The target is a bacterial L-fucose mutarotase, an enzyme that interconverts the alpha and beta forms of the sugar L-fucose. The site is made mostly of loops, together with the end of a helix, and the binder is a helical minibinder of 74 residues. Nothing here is measured experimentally: all structures and binding effects are computational predictions.

Target sequence: MLIGISPVIGPELLDTLFRMGHGDEIVLADAFFTGDSLNSRVIRADGLRIPALLDGILALINLDSYVEHPVIMMQPVPGDELDLSVERAYREVIDRRWPGTPPTERMERFAFYERTKKVFAVVMTGETVKYGNIILKKGVIPV

Starting binder sequence: GASPYENASPEERDKLVAILRRRLERAKASPNPEGAVRQLRLIRARMRAELRFMRDNEGFRELLAEFEEFLASQ

Here is the predicted structure of the unmutated complex.
Amino acid sequence: MLIGISPVIGPELLDTLFRMGHGDEIVLADAFFTGDSLNSRVIRADGLRIPALLDGILALINLDSYVEHPVIMMQPVPGDELDLSVERAYREVIDRRWPGTPPTERMERFAFYERTKKVFAVVMTGETVKYGNIILKKGVIPV
Amino acid sequence: GASPYENASPEERDKLVAILRRRLERAKASPNPEGAVRQLRLIRARMRAELRFMRDNEGFRELLAEFEEFLASQ
Repeated sequence: MLIGISPVIGPELLDTLFRMGHGDEIVLADAFFTGDSLNSRVIRADGLRIPALLDGILALINLDSYVEHPVIMMQPVPGDELDLSVERAYREVIDRRWPGTPPTERMERFAFYERTKKVFAVVMTGETVKYGNIILKKGVIPV
Repeated sequence: GASPYENASPEERDKLVAILRRRLERAKASPNPEGAVRQLRLIRARMRAELRFMRDNEGFRELLAEFEEFLASQ
């Protein structure tokens, strides 16, 4: 436990956030996502939900201002329903921590999988909402 | 680490300028001016820091001047 660091941020996640460079990405994966088969750097947060993790993470990093969409979520497959309250919950945290963050991009499922292979790390969470996966692109830390 | 713009191609630099111009346009049109202005101040600080790699890009210099003018009016 460290002063100024949320208790949801474990030592492995903290190290990962520190080592990420400007423009590196991290996936927060819901419980249904197979992210651990797509990337070699996997952090376990099985007891945590994504809104709490977002709040802890975004207290420590900002979002990339040099891309159109530093926040990406998965587009539902054709014919499947999307519960918009999931994104609203995530945006409540994002917009509170970093007001003015551009709109969330919805990325097609297989493109999202391909992107996940290239991100810096994947956090496997206990999030049980459908289509709850989110990619964050780290920005430059203001000094 | 090296700046991402130290080795960026002219095309990559122009794409950045287009993205930042859209950020400025969004901020000018924003119903939440406080948050939008705060974001632009962070971007401006970064643009100023990267000017040594971007000074040859006329679009970047023009856009930085537009950021300065807009933010001075806020």

At the start, the binder's first two helices lie against the target loop containing Asp64, Ser65 and Tyr66, and reach the stretch from Trp98 to Pro102. Each mutant is compared with the parent, meaning the best design so far. Mutations always refer to the binder.

Q: Is the R46F mutant predicted to bind the target more tightly than the parent does?

A: No, less tightly. In the parent, Arg46 on helix 2 forms a salt bridge with the target's Asp64, hydrogen-bonds to His22 and rests against Tyr66 and Val140. Phenylalanine offers neither charge nor a hydrogen-bond donor, which may be why the mutant has no reliable placement on the target. The parent stays.

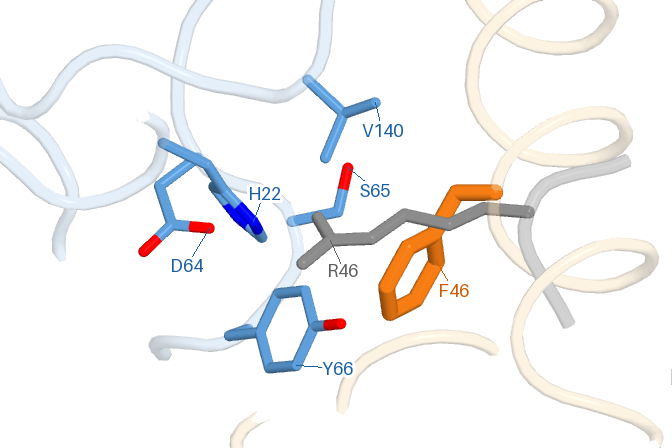
R46F near target His22, Asp64 and Tyr66, with the old side chain gray, the new one orange and target residues blue. Throughout, dashed lines are the polar contacts of just the one model drawn; the text follows the consensus of the predictions, so the two can differ.

Q: Do R23S and R26K together weaken or strengthen predicted binding?

A: They strengthen it greatly. On helix 1, Arg23 lies against the target's Ser65 and Pro102, whereas Ser23 hydrogen-bonds to the Gly100 backbone. Arg26 only grazes target Pro103, but Lys26 pairs with Asp95 and contacts Gly100 and Thr101, despite the like charge of nearby Arg91.

Binder Ser30 and Asn32 also gain contacts with target Pro99 and the Arg96 backbone, respectively, while binder Gln39 lets go of Pro99. The smaller serine may let the helix settle closer, though neither mutation is tested alone. This mutant becomes the parent.

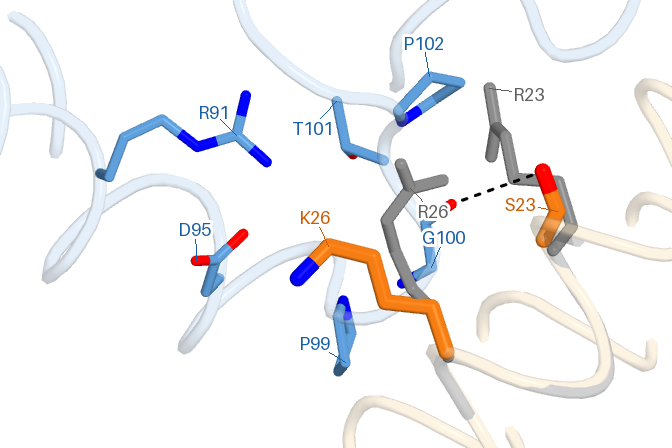
R23S and R26K near target Asp95, Gly100 and Thr101, with the old binder laid onto the new pose.

Q: What do K26R and E50D do to the predicted strength of the complex?

A: They strengthen it. The restored Arg26 gives up lysine's salt bridge to target Asp95, but avoids Arg91, hydrogen-bonds to the Gly100 backbone and extends its packing to Pro102. On helix 2, the shorter Asp50 keeps glutamate's contact with target Tyr66 and adds a hydrogen bond to it. Binder Tyr5 also gains a bond to that tyrosine's backbone. Either mutation could be responsible, and both are carried forward.

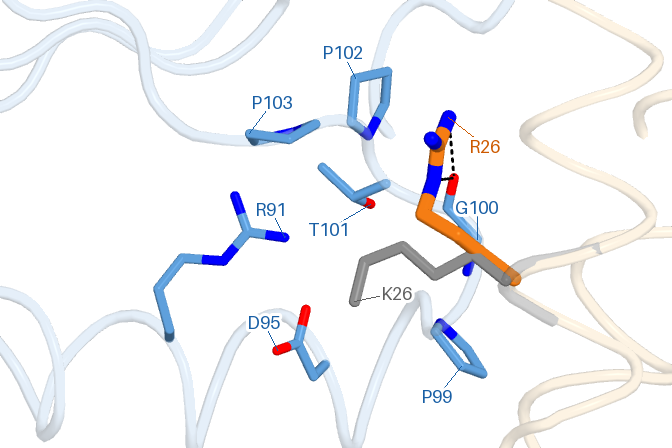
K26R beside target Asp95, Gly100, Thr101 and Pro102.

Q: Assume L42E and D50S are introduced. Is binding predicted to drop?

A: Yes, sharply. Leu42 on helix 2 sits against the target's Asn62, Trp98 and Pro142, a largely nonpolar patch that probably suits a carboxylate poorly. The mutant adopts a different pose, with Glu42 near the like-charged target Glu12, and Ser50 keeps none of aspartate's hold on Tyr66. The parent is kept.

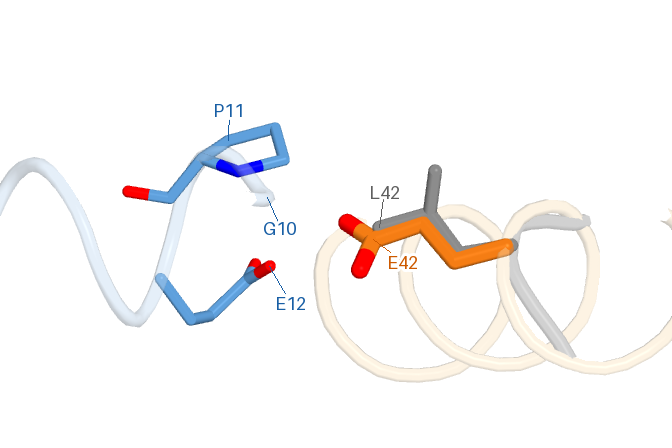
L42E near target Gly10, Pro11 and Glu12, with the old binder laid onto the new pose.

Q: Might Q39S with L42V make this a weaker binder in the prediction?

A: Yes, much weaker. Gln39 on helix 2 contacts the target's Trp98 and Gly100 and hydrogen-bonds to the Gly100 backbone, while Ser39 only bonds to the Pro99 backbone. Val42 retains target Pro142 but loses Asn62 and Trp98. Shortening both side chains seems to leave the tryptophan poorly covered in this parent, and neither mutation is kept.

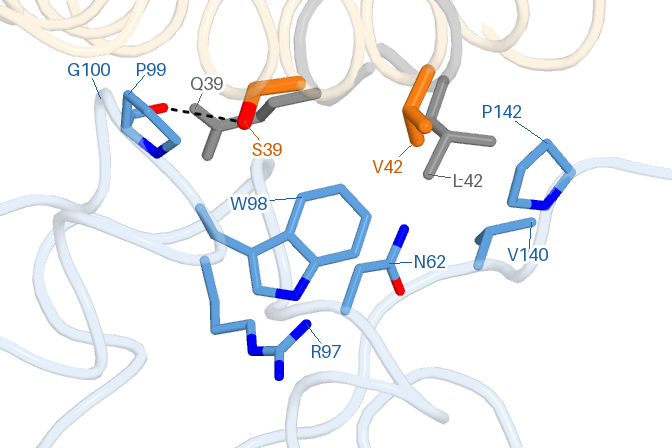
Q39S and L42V near target Asn62, Trp98, Pro99 and Pro142.

Q: Should I expect S30T to boost binding?

A: No, expect a steep decline. Ser30, in the loop after helix 1, touches the target's Pro99, and the threonine mutant has no dependable pose. The extra methyl group might crowd the turn, but the contacts alone do not explain so large an effect. Serine stays.

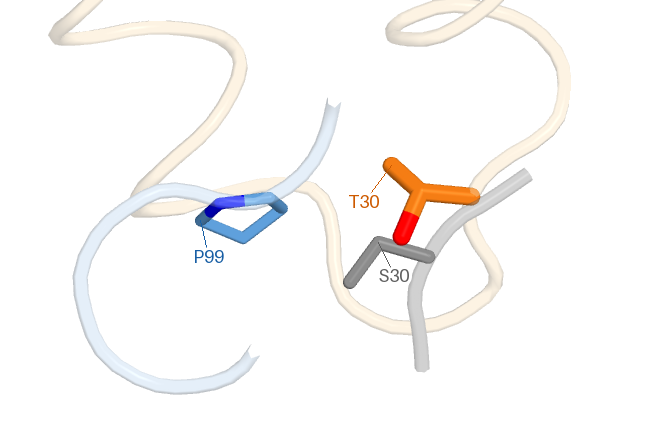
S30T beside target Pro99.

Q: Is the mutant with E11A and Q39S predicted to bind more tightly than the parent?

A: No, far less tightly, and its position on the target is uncertain. Glu11 on helix 1 has no lasting target contact, whereas Gln39 engages the target's Trp98 and Gly100. That makes Q39S the likelier cause, although this pair cannot prove it. Both are dropped.

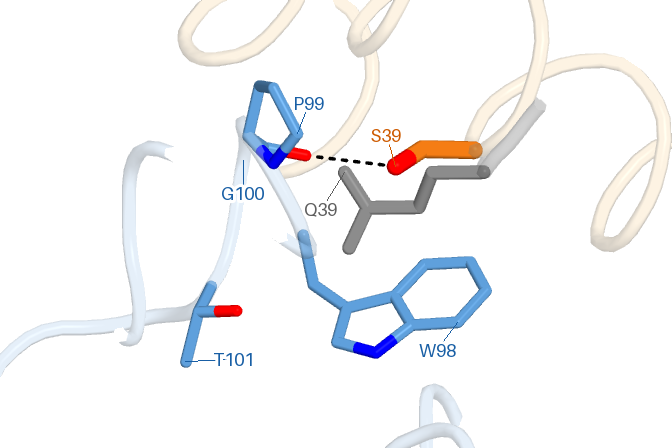
Q39S near target Trp98, Pro99 and Gly100.

Q: Do L20N and F60V weaken or strengthen predicted binding?

A: They weaken it considerably. Leu20 on helix 1 fits against the target's Ser65 and Tyr66, which the polar Asn20 merely brushes. On helix 3, Val60 loses phenylalanine's faint touch on Tyr66, and binder Tyr5 loses its backbone hydrogen bond there. Thinner nonpolar cover for the target's ring is a plausible cause. The parent stands.

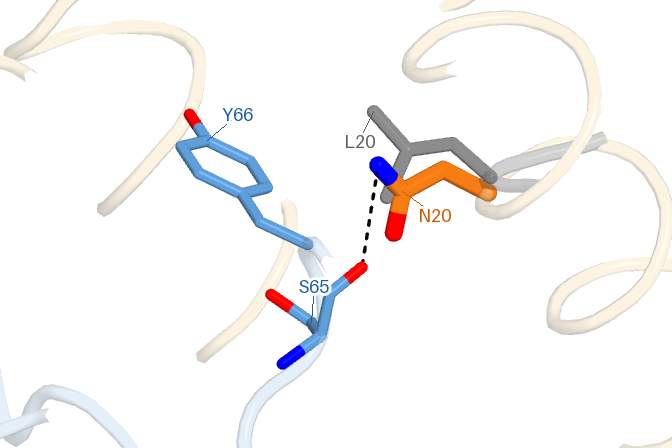
L20N beside target Ser65 and Tyr66.

Q: What do L20V and R26H do to the predicted strength of the complex?

A: They weaken it severely, leaving no trustworthy pose. Valine is shorter than the leucine that meets target Ser65 and Tyr66, and histidine lacks the reach of the arginine lying along target Gly100 to Pro102. Helix 1 may thus lose its hold on both loops. Neither mutation is kept.

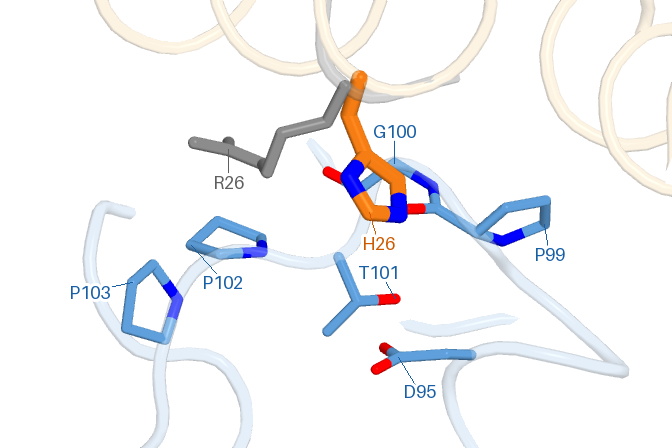
R26H near target Gly100, Thr101 and Pro102, with the mutant laid onto the parent's pose.

Q: Assume Q39S is introduced alone. Is binding predicted to drop?

A: Yes, a great deal, and the complex cannot be placed with confidence. Q39S is therefore enough to damage this parent without E11A or L42V. Serine is presumably too short here to reproduce glutamine's contacts with target Trp98 and Gly100. Gln39 stays.

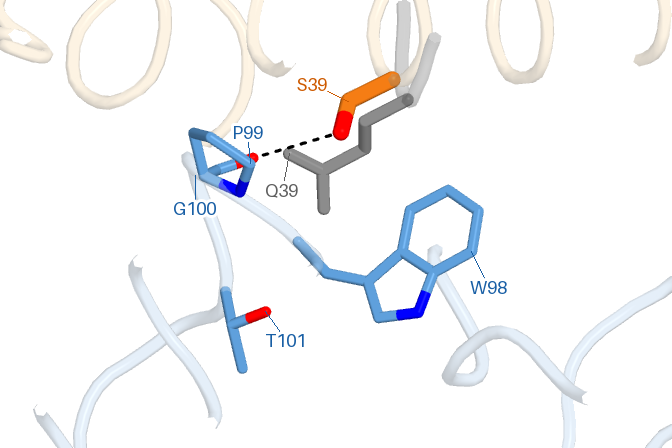
Q39S alone, near target Trp98, Gly100 and Thr101.

Q: Could you tell me whether E69A makes this a weaker binder in the prediction?

A: Not weaker, just about equivalent. Position 69 is on helix 3, and neither glutamate nor alanine holds a contact with the target, so the charge appears dispensable. The parent is unchanged.

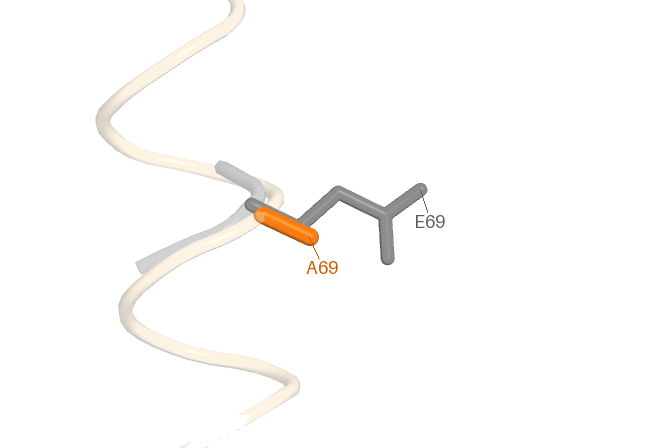
E69A, with no target residue close enough to draw.

Q: Should I expect A27H to boost binding?

A: No, expect a decline. Ala27 on helix 1 lightly touches the target's Pro99 and Gly100. His27 hydrogen-bonds to the Pro99 backbone and presses against Gly100, but binder Ser23 loses its bond to Gly100, Arg26 its packing there, and Ile19 its contact with target Glu68. The bulky ring seems to gain its contacts at its neighbors' expense, so alanine stays.

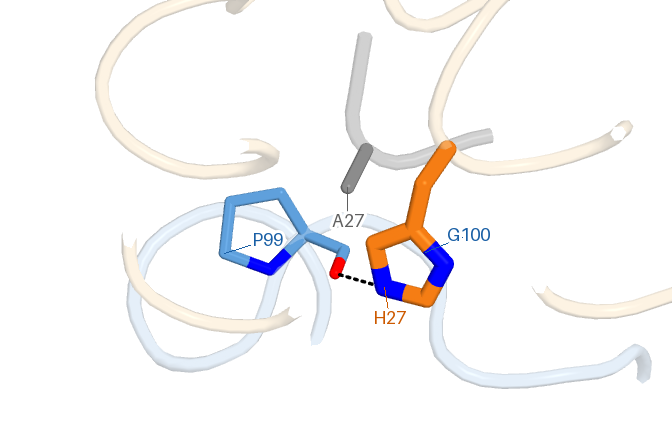
A27H beside target Pro99 and Gly100.

Q: Is the mutant with L20R and F60I predicted to bind more tightly than the parent?

A: No, less tightly. Arg20 keeps leucine's contact with target Tyr66 and hydrogen-bonds to the side chain and backbone of Ser65, while Ile60 no longer reaches Tyr66. However, binder Arg46 loses its salt bridge to target Asp64, and the new bonds may not repay that loss. The parent is retained.

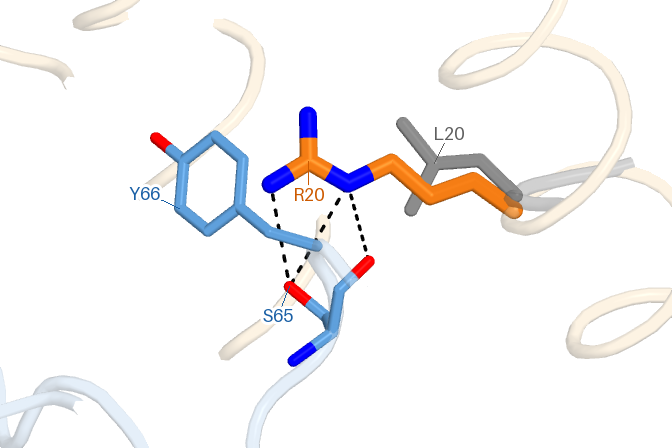
L20R beside target Ser65 and Tyr66.

Q: Do R22Y and A27E weaken or strengthen predicted binding?

A: They weaken it greatly, and no reliable pose emerges. Arg22 on helix 1 only skims the target's Glu68 in this parent, but tyrosine removes a complementary charge. Glu27 brings bulk and charge where alanine sits near target Pro99 and Gly100. Either could be at fault, and both are dropped.

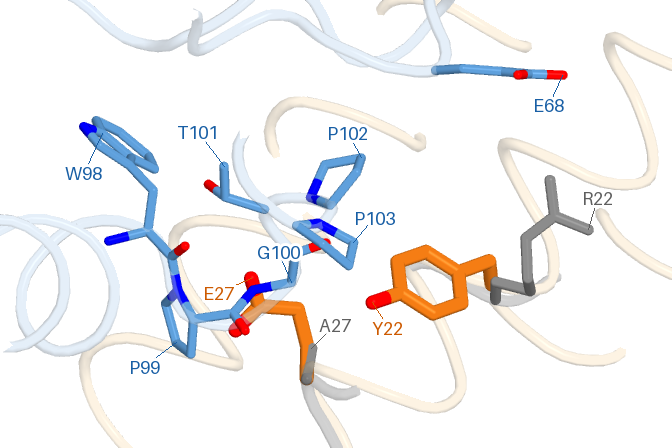
R22Y and A27E near target Glu68, Pro99 and Gly100, with the mutant laid onto the parent's pose.

Q: What do L20I and R46N do to the predicted strength of the complex?

A: They weaken it substantially. Ile20 keeps target Tyr66 but loses Ser65. Asn46 still lies against target Tyr66 and Val140, yet cannot form arginine's salt bridge with Asp64. Together with R46F, this suggests that position 46 needs positive charge, though L20I may contribute. The parent stays.

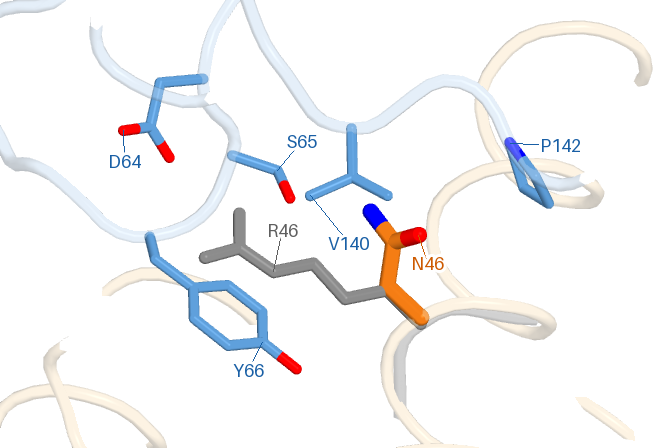
R46N near target Asp64, Tyr66 and Val140.

Q: Assume E34P is introduced. Is binding predicted to drop?

A: Yes, steeply, with no credible pose. Glu34, early in helix 2, makes no steady contact with the target, so lost contacts are not the explanation. A rigid proline directly after the binder's Pro33 may distort the turn carrying Ser30 and Asn32. Glutamate stays.

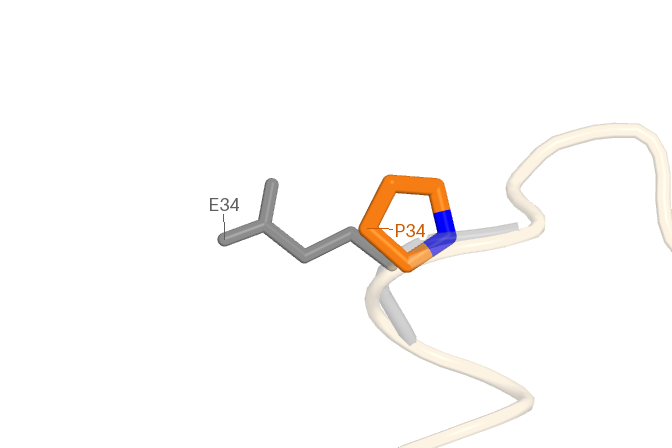
E34P laid onto the parent's pose, with no target residue close enough to draw.

Q: I wonder whether Y5M makes this a weaker binder in the prediction.

A: Not weaker; stronger, in fact. Tyr5, in the binder's N-terminal loop, leans on the target's Tyr66 and hydrogen-bonds to its backbone, whereas Met5 hardly reaches it. Elsewhere, binder Lys15 gains contact with target Glu68, and Arg46 gains a hydrogen bond to Ser65. The flexible methionine may let the helices seat better. This mutant becomes the parent.

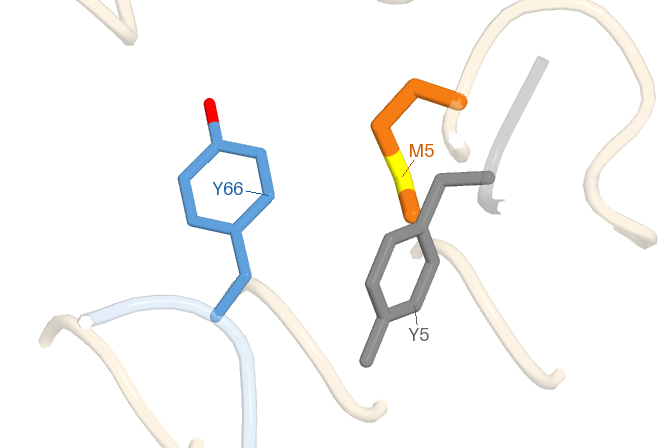
Y5M beside target Tyr66.

Q: Should I expect Q39S and L42V to boost binding in this new parent?

A: No, expect little change. Ser39 trades target Trp98 and Gly100 for packing and a backbone hydrogen bond at Pro99. Val42 loses Asn62 but this time holds Trp98 as well as Pro142, and binder Ala27 and Ala36 close in on Pro99. That repacking may explain why a pair so costly with Tyr5 is tolerated with Met5. The parent is kept.

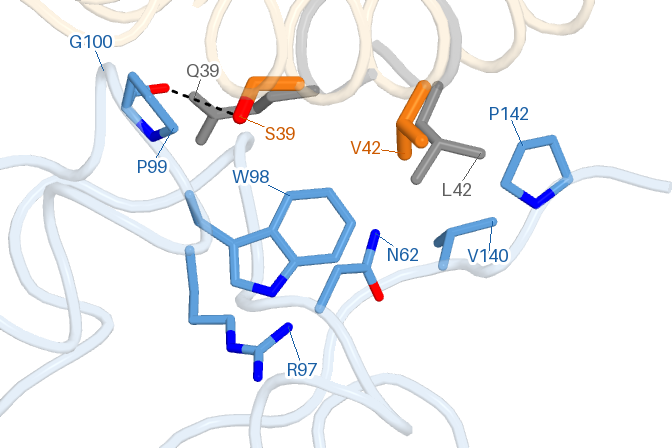
Q39S and L42V near target Trp98, Pro99, Gly100 and Pro142.

Q: Is the R52K mutant predicted to bind more tightly than the parent?

A: No, about as tightly. Neither side chain at this helix 2 position engages the target, and the positive charge is preserved. Arg52 stays.

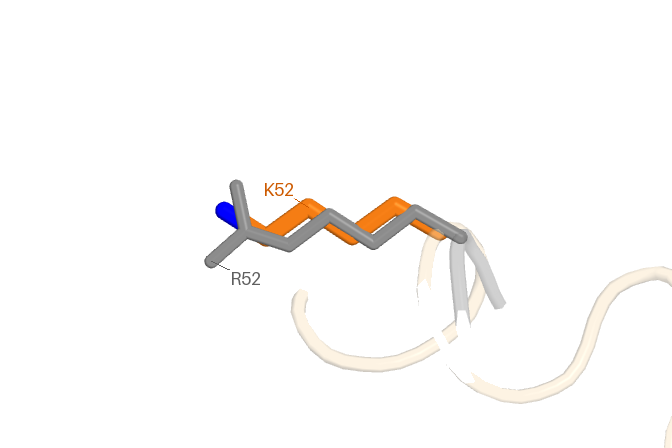
R52K, with no target residue close enough to draw.

The best design overall carries Y5M, R23S and E50D, with position 26 back at its original arginine. It has a confidently modelled interface and is predicted to bind far better than the starting design.

Final binder sequence: GASPMENASPEERDKLVAILRRSLERAKASPNPEGAVRQLRLIRARMRADLRFMRDNEGFRELLAEFEEFLASQ

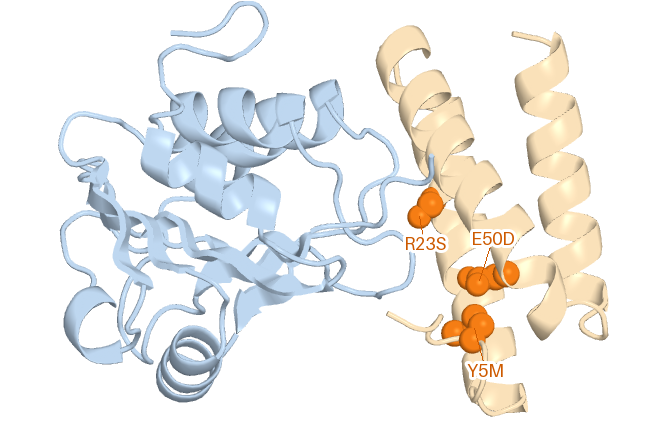
The final complex, with the target pale blue, the binder pale orange and side chains that differ from the start as orange spheres.

For this target, the predictions favor a binder that holds both main loops. Around the target's Tyr66, they favor nonpolar cover from binder Leu16, Ile19 and Leu20, a hydrogen bond from the short, acidic Asp50, and methionine over tyrosine at position 5. Binder Arg46 supplies the length and charge to pair with target Asp64, and Arg22 complements Glu68.

Along the target's Arg96 to Pro102 stretch, they favor hydrogen bonds to the backbone from binder Ser23, Arg26, Asn32, Arg38 and Gln39, small side chains at positions 27 and 30, and a nonpolar residue at 42 against target Trp98. Shortening positions 39 and 42 together is tolerated only in the Met5 parent, and brings no gain.

The predictions argue against an uncharged position 46, added bulk at 27 or 30, and proline at 34. Replacing Leu20 or making position 42 acidic also fares poorly, though only ever tested alongside other mutations. New hydrogen bonds are not expected to help when they displace established contacts, and mild changes away from the interface, at 52 and 69, make little predicted difference.